Student: What is the target, and where does the binder sit?

Tutor: It is the DNA damage-inducible protein DinB from an unclassified Chryseobacterium, possibly just one domain of it. A nanobody sits against its N-terminal helix and nearby helices and loops, a surface mixing aromatic and charged side chains. All structures and binding effects here are computed, not measured.

Student: Here is the target: MTDFQKYIQRYLDVIPSADWKSEMEVWGERTTQLYQKLSGKEGDFAYAPGKWTLKEVLQHLIDSERIFAYRALRFSRKDKTPLPGWDETMYGETYLLNNRSVESLVDEFKSLRKSHVLFFKHLTEGQLAETGIANGNAISVKTLGQLIVGHNIHHLNVIKERYLPILKQTS

And the starting nanobody: EVQLVESGGGLVQAGESLRLSCAASGSLRGAYLLGWYRQPPGKQREGVAAIYGFDDEDYAESVKGRFAISKANAKNTVYLQMNSLRPEDTAVYYCKVGKGSSDYWGQGTQVTVSS

Co-folded model of the target and the binder:
């Protein structure tokens, strides 16, 4: 495996079952439930200088899912146009979330996830097998759907490991 | 093209600390991987620590709790803080940057830990 494939596999490995389509819906709901319990102040919390706030993590999940699904859409239509990467650090520097509520971000996330659950549900096995070039690397529509799930789970694990213990100490 | 130059290696006693630096000639923004690898004498190169994307840190089990990876995007630099060094940490340490379709490697810096 190339190092890029190993990087991708780290996200795929956290998916708890082979039924990644069902996991997409389950982990969407778990993310929603986690964020709905946060106060406005907790939404602005970062566990260390230079780390994202919990709102910024959710915005990153939204941005990444839009990009992964956009790639999946084009490749599922046999569009062979090579697609660029994105700079998630640069995107994070553009986030102006002081006036956006956690509730507003959750509403956007829920709507986005519902759309993508439906999109992947109705793809055939042949469409899921279609590949394209994204950020100079070959990737399948199926793998892009799995990335939505694995990337989501990864960030929930980071929240549980690094954010929640500190917030519990200050409660 | 990104050129990478490691520094901060050297000879130290077991239990001491070192901080490695990897200076990049270009921006580290948008890299999918910022990593440190090492090649112990007579062995294959192995992963030590990595940042995937923005903040996804991963460590080899043998260094977990002792080593810490970090980055300073404004300085185009990746760091490896190595605490509680052991003789088995002796290796040539390499910086790696994965960006776009390309992977970039530094030339390596020697770390030798004496008992």
């Amino acid at each position: 495996m190339t190092d890029f494939q190993k990087y991708i596999q780290r996200y795929l490995d956290v998916i708890p079952s082979a039924d990644w389509k069902s996991e997409m819906e389950v982990w969407g709901e778990r993310t929603t439930q986690l964020y709905q319990k946060l106060s406005g102040k907790e939404g602005d919390f970062a566990y260390a200088p230079g780390k994202w706030t919990l709102k910024e993590v959710l915005q990153h999940l939204i941005d990444s899912e839009r990009i992964f699904a956009y790639r999946a859409l084009r490749f599922s239509r046999k569009d062979k146009t090579p697609l660029p990467g994105w700079d998630e650090t640069m995107y994070g520097e553009t986030y102006l979330l002081n006036n956006r509520s956690v509730e507003s971000l959750v509403d956007e996330f829920k709507s986005l996830r519902k759309s993508h659950v439906l999109f992947f549900k109705h793809l055939t096995e042949g469409q899921l097998a279609e590949t394209g070039i994204a950020n100079g690397n070959a990737i399948s529509v199926k793998t892009l759907g799995q990335l939505i799930v694995g990337h989501n789970i990864h960030h929930l694990n980071v929240i549980k490991e690094r954010y929640l213990p500190i917030l519990k100490q200050t409660s | 093209e990104v050129q990478l130059v490691e520094s901060g290696g050297g000879l130290v006693q077991a239990g001491e600390s070192l901080r490695l630096s990897c200076a990049a000639s270009g921006s580290l923004r948008g890299a999918y991987l910022l990593g440190w690898y090492r090649q112990p004498p007579g062995k294959q190169r192995e992963g030590v620590a990595a940042i995937y994307g923005f903040d996804d840190e991963d460590y080899a089990e043998s260094v977990k709790g002792r080593f810490a990876i970090s980055k300073a995007n404004a300085k185009n630099t990746v760091y490896l803080q190595m605490n509680s060094l052991r003789p088995e940490d002796t290796a040539v340490y390499y910086c790696k940057v994965g960006k776009g379709s390309s992977d970039y490697w530094g030339q390596g810096t020697q770390v030798t830990v004496s008992s």

Tutor: Numbering runs sequentially along each chain, not by an antibody scheme. Each variant is built on the running best and compared with it.

Student: What does Y32M+E57D do?

Tutor: It scores below the starting design. The binder's Tyr32, in CDR1, lies against the target's Phe4 and Tyr7, while Glu57, in CDR2, forms salt bridges with the target's Lys51 and Arg162. The variant cannot be placed reliably. Losing a ring or shortening the acid could each be responsible.

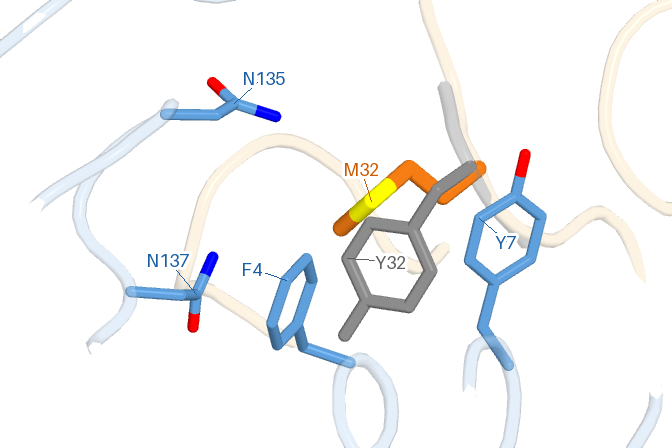
Y32M near the target's Phe4 and Tyr7; close-ups show old side chains in gray, new ones in orange and target residues in blue. Here and below, any dashes link polar atoms that lie close in one sampled model; the text follows the consensus of the predictions, so the two can differ.

Student: And G30E+Y32M?

Tutor: The calculation disfavors it, again without settling on a binding mode. Gly30, in CDR1, originally grazes the target's Trp86 and Asp87, so a glutamate might be repelled. Methionine at 32 is common to both variants, which casts suspicion on it, but it never appears alone.

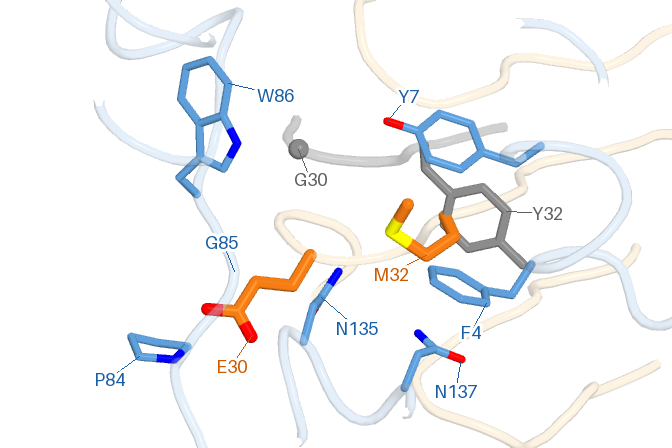
G30E+Y32M with the target's Phe4, Tyr7 and Trp86.

Student: What about Y52N, in CDR2?

Tutor: The modelled interface deteriorates. The binder's Tyr52 rests against Tyr7 and Arg10 on the target's N-terminal helix, and with asparagine no dependable pose emerges. A small amide probably cannot replace the broad ring surface.

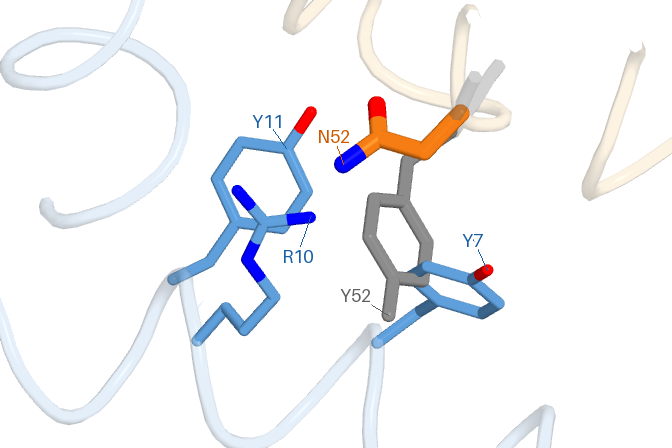
Y52N beside the target's Tyr7 and Arg10.

Student: How does E57Q+S101K+D103E fare?

Tutor: It is predicted to diminish binding. The binder loses the charge behind Glu57's salt bridges, and in CDR3 a long lysine replaces Ser101, which touches the target's Gly136. Position 103, originally near the target's Asp3, stays acidic. The placement is too uncertain to single out a cause.

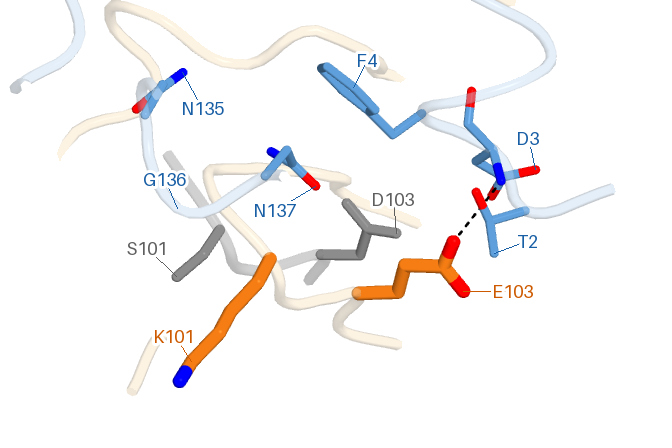
S101K and D103E with the target's Asp3 and Gly136.

Student: What happens with Y32F+D103E?

Tutor: The modelled interface improves, making this the running best. The binder's Phe32 keeps the contacts with the target's Phe4 and Tyr7 and adds Asp3, so the hydroxyl seems dispensable. Glu103 still puts negative charge near Asp3. The visible gain is at 32, but the substitutions arrive together, so neither can take the credit.

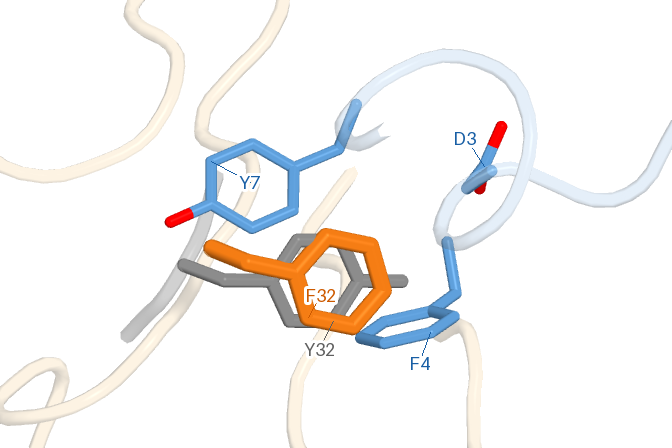
Y32F against the target's Asp3, Phe4 and Tyr7.

Student: And Y52W on top of that?

Tutor: It scores above the running best and is carried forward. The binder's Trp52 retains the target's Tyr7 and Arg10 and also reaches Lys6, while the binder's Phe54 picks up contact with Thr89. The larger indole plausibly covers more of the helix, and aromatic faces suit lysine and arginine side chains.

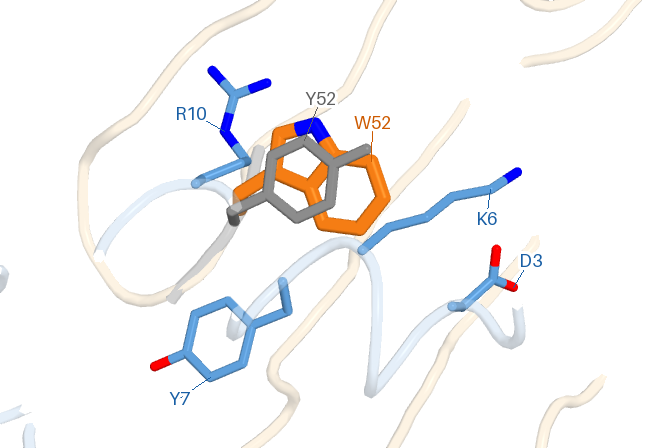
Y52W with the target's Lys6, Tyr7 and Arg10.

Student: What does L33F do in CDR1?

Tutor: This one is disfavored by the calculation. The binder's Leu33 sits against the target's Asp3, whereas phenylalanine only brushes it. Glu103 gains a hydrogen bond to the Asp3 backbone, but Phe54 loses the target's Thr89. The rigid ring may fit this spot less well than leucine.

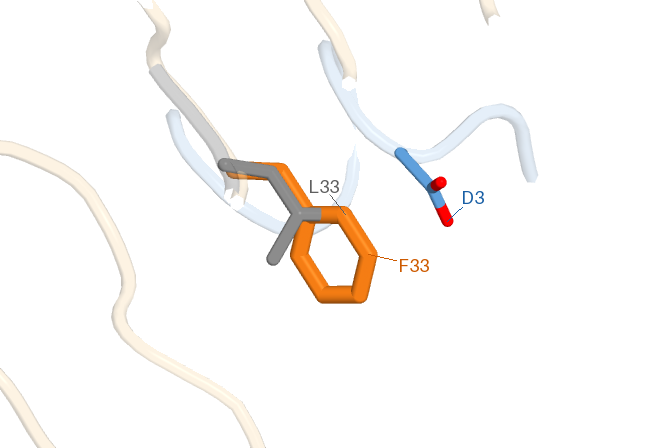
L33F beside the target's Asp3.

Student: How about G30I?

Tutor: It scores below the running best. Isoleucine makes fuller contact with the target's Asp87, but other loops shift. The binder's Phe54 leaves the target's Trp52 and Thr89 for Tyr7 and Tyr11, Gly53 gains a backbone hydrogen bond to Tyr11, and Ser101 loses the target's Gly136. Bulk at 30 seems to trade one set of contacts for a less useful one.

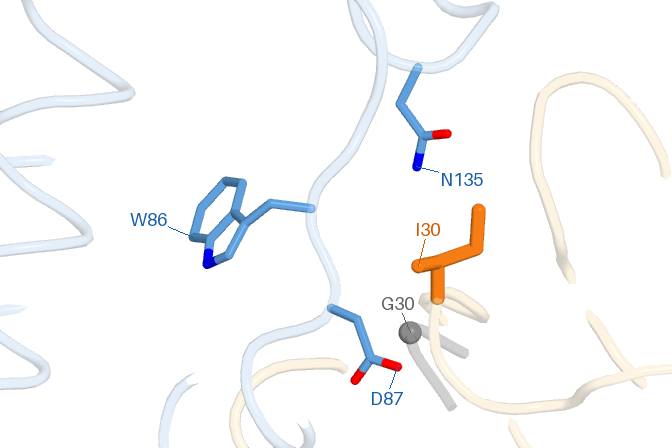
G30I near the target's Trp86 and Asp87.

Student: What comes of R29Q+G30K+D56K?

Tutor: Binding is predicted to diminish. In CDR1, Gln29 keeps arginine's contact with the target's Asp87 but loses its salt bridge to Glu93, and Lys30 lies against Trp86 and Asp87. In CDR2, Asp56 by now pairs with the target's Arg10; lysine touches Arg10, Tyr11 and His154 but cannot form that salt bridge. The binder's Phe54 shifts as it does with G30I. Lost charge pairing and bulk at 30 are both plausible causes.

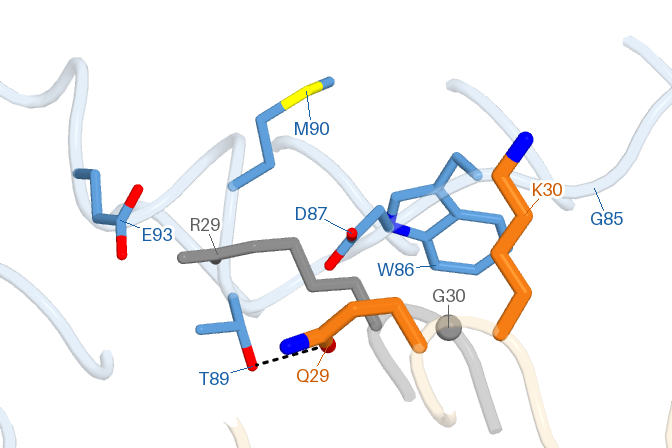
R29Q and G30K with the target's Trp86, Asp87 and Glu93.

Student: And G53V, in CDR2?

Tutor: The modelled interface deteriorates sharply. The binder's Gly53 only skims the target's Tyr7 and Glu88, yet valine leaves no credible pose. There may be no room for a side chain, or the loop may need glycine's backbone freedom.

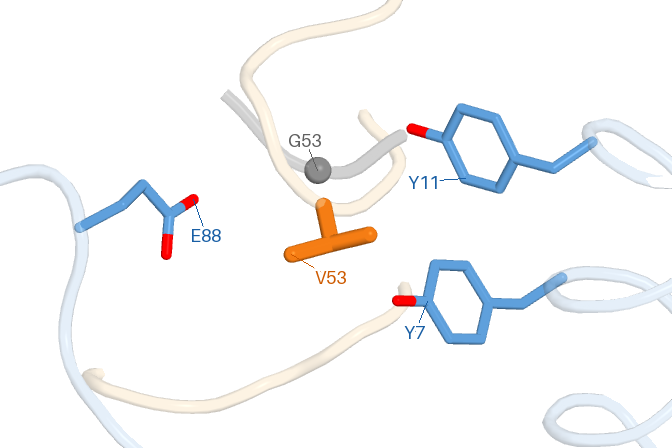
G53V near the target's Tyr7, Tyr11 and Glu88.

Student: What about G98S, in CDR3?

Tutor: It is predicted to boost binding and joins the running best. The binder's Gly98 has no stable contact, while serine touches the target's Asp3 and hydrogen-bonds to it. A small hydroxyl is a natural partner for aspartate, and this apparently outweighs Phe54 losing the target's Thr89.

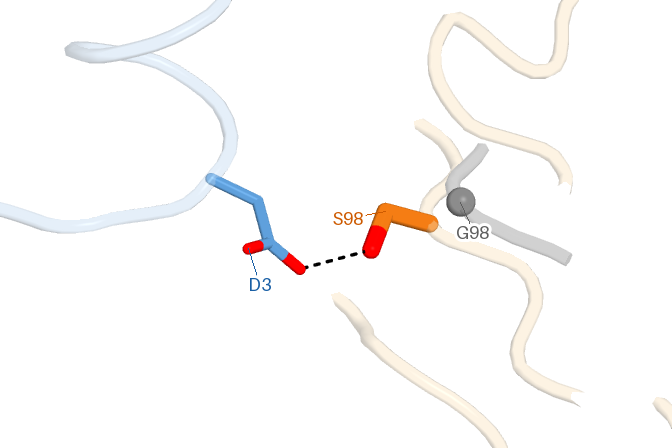
G98S beside the target's Asp3.

Student: How does F54Y+D55E+D58E compare?

Tutor: The calculation favors it, and all these CDR2 substitutions are kept. The binder's Tyr54 preserves the contact with the target's Trp52 and the backbone hydrogen bond to Glu88, and now nestles against Glu88 too. Asp55 has no consistent partner, but the longer Glu55 reaches the target's Lys51 and forms a salt bridge. Glu58 keeps aspartate's salt bridge to the target's Arg10, with less packing. This variant cannot show which change matters most.

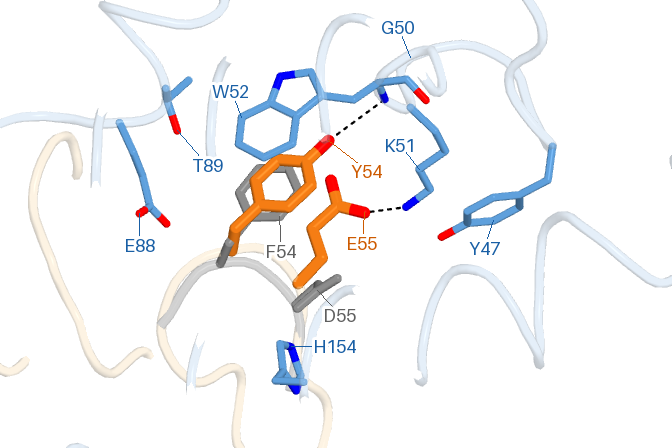
F54Y and D55E with the target's Lys51, Trp52 and Glu88.

Student: What happens with Y54Q?

Tutor: The variant scores below the running best. Glutamine gives up the ring's contacts with the target's Trp52 and Glu88, along with the backbone hydrogen bond, and merely grazes Thr89. The binder's Glu55 also loses Lys51, suggesting that the ring holds this stretch of CDR2 in place.

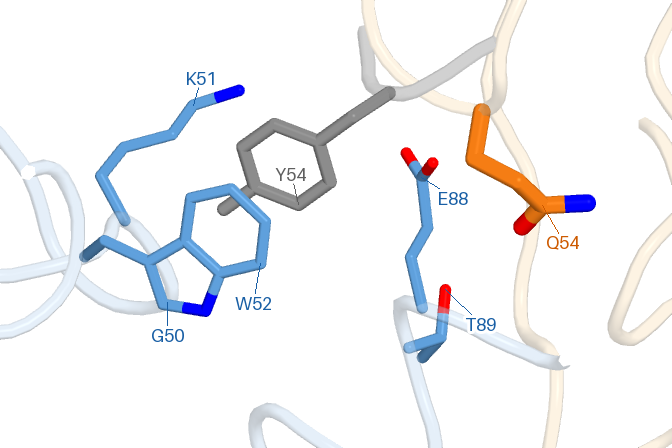
Y54Q near the target's Trp52, Glu88 and Thr89.

Student: And G100L, in CDR3?

Tutor: The calculation strongly disfavors it. The binder's Gly100 makes a backbone hydrogen bond to the target's Asn137, which leucine exchanges for contact with Asn135. Having no side chain probably lets the backbone approach closely enough to bond.

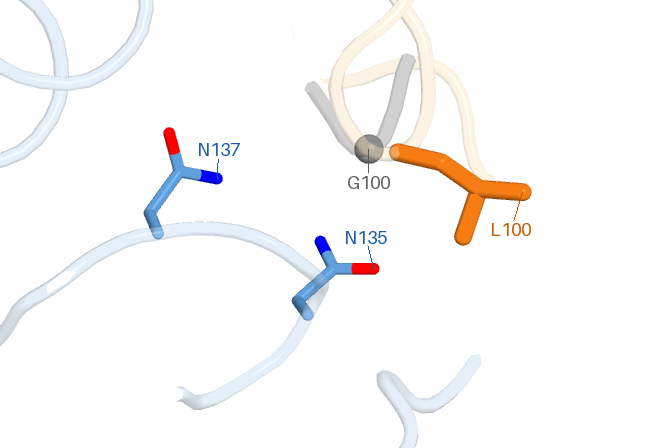
G100L with the target's Asn135 and Asn137.

Student: What does W52F do?

Tutor: It scores far below the running best. The binder's Phe52 still meets the target's Tyr7 and Arg10 but no longer reaches Lys6, although Glu55 gains a hydrogen bond to the target's Tyr47. The smaller ring presumably covers less of the helix, though the contacts alone hardly explain so large a drop.

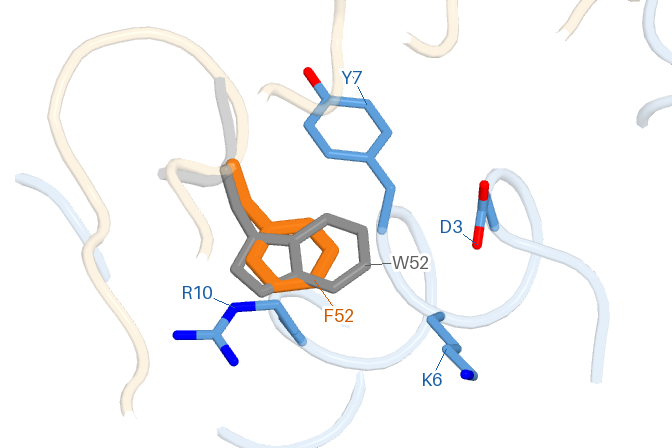
W52F beside the target's Lys6, Tyr7 and Arg10.

Student: How about E55D?

Tutor: Predicted binding is essentially unchanged, and Glu55 stays. The binder's Asp55 loses the salt bridge to the target's Lys51 and only brushes His154 and Val158. That bridge therefore seems to add little, and the earlier gain in CDR2 may owe more to Tyr54 or Glu58.

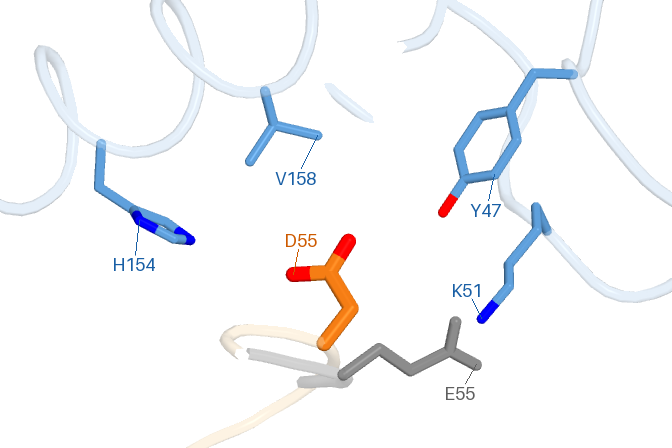
E55D with the target's Lys51, His154 and Val158.

Student: And W52Q?

Tutor: It is predicted to diminish binding greatly. The binder's Gln52 holds on to the target's Arg10 but loses Lys6 and Tyr7. As with asparagine, an amide seems a poor stand-in for a broad aromatic face.

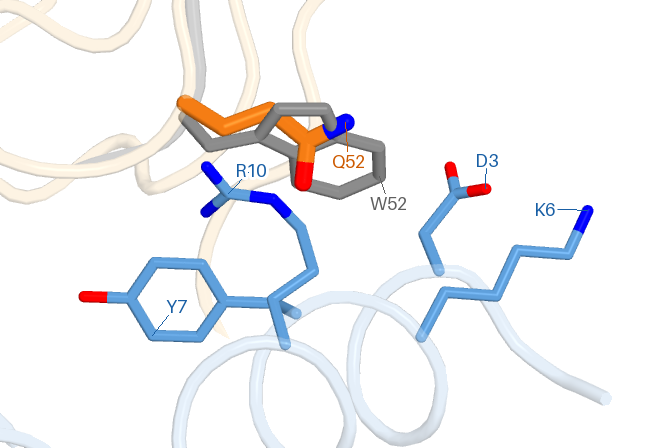
W52Q near the target's Lys6, Tyr7 and Arg10.

Student: Which design is best overall?

Tutor: The one carrying Y32F+Y52W+F54Y+D55E+D58E+G98S+D103E. It scores far above the start, and its interface is predicted with confidence.

Its sequence is: EVQLVESGGGLVQAGESLRLSCAASGSLRGAFLLGWYRQPPGKQREGVAAIWGYEDEEYAESVKGRFAISKANAKNTVYLQMNSLRPEDTAVYYCKVSKGSSEYWGQGTQVTVSS

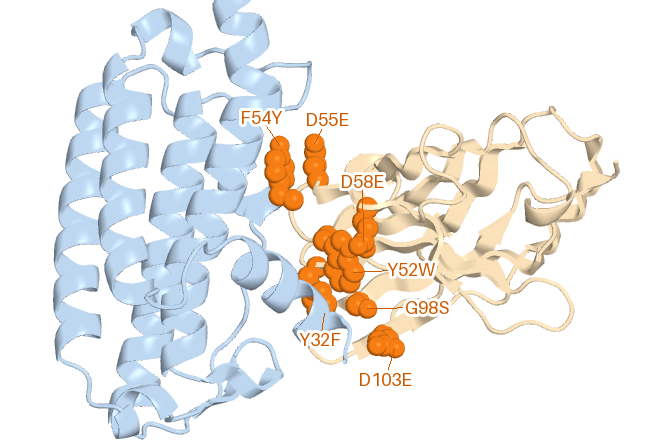
The final complex, with the target in pale blue, the binder in pale orange and side chains that differ from the start as orange spheres.

Student: So what does this target want from a binder?

Tutor: The predictions favor aromatic cover for its N-terminal helix: tryptophan at binder position 52 across Lys6, Tyr7 and Arg10, and a ring at 32 against Phe4 and Tyr7. They favor another ring at 54, against the target's Trp52 and Glu88. Around the target's Asp3, they favor the binder's Leu33 and a small hydrogen-bond donor, Ser98, with Lys96 supplying a salt bridge.

The best model also pairs the binder's Arg29 with the target's Glu93, and acids at 56 and 58 with Arg10, though none of these is tested alone. Either acid serves at 55, and Glu103 remains near the like-charged Asp3.

The calculations argue against smaller side chains at binder position 52, glutamine at 54, phenylalanine at 33 and bulk at 30. They especially favor keeping glycine at 53 and 100, where the loops seem to need close approach or backbone freedom.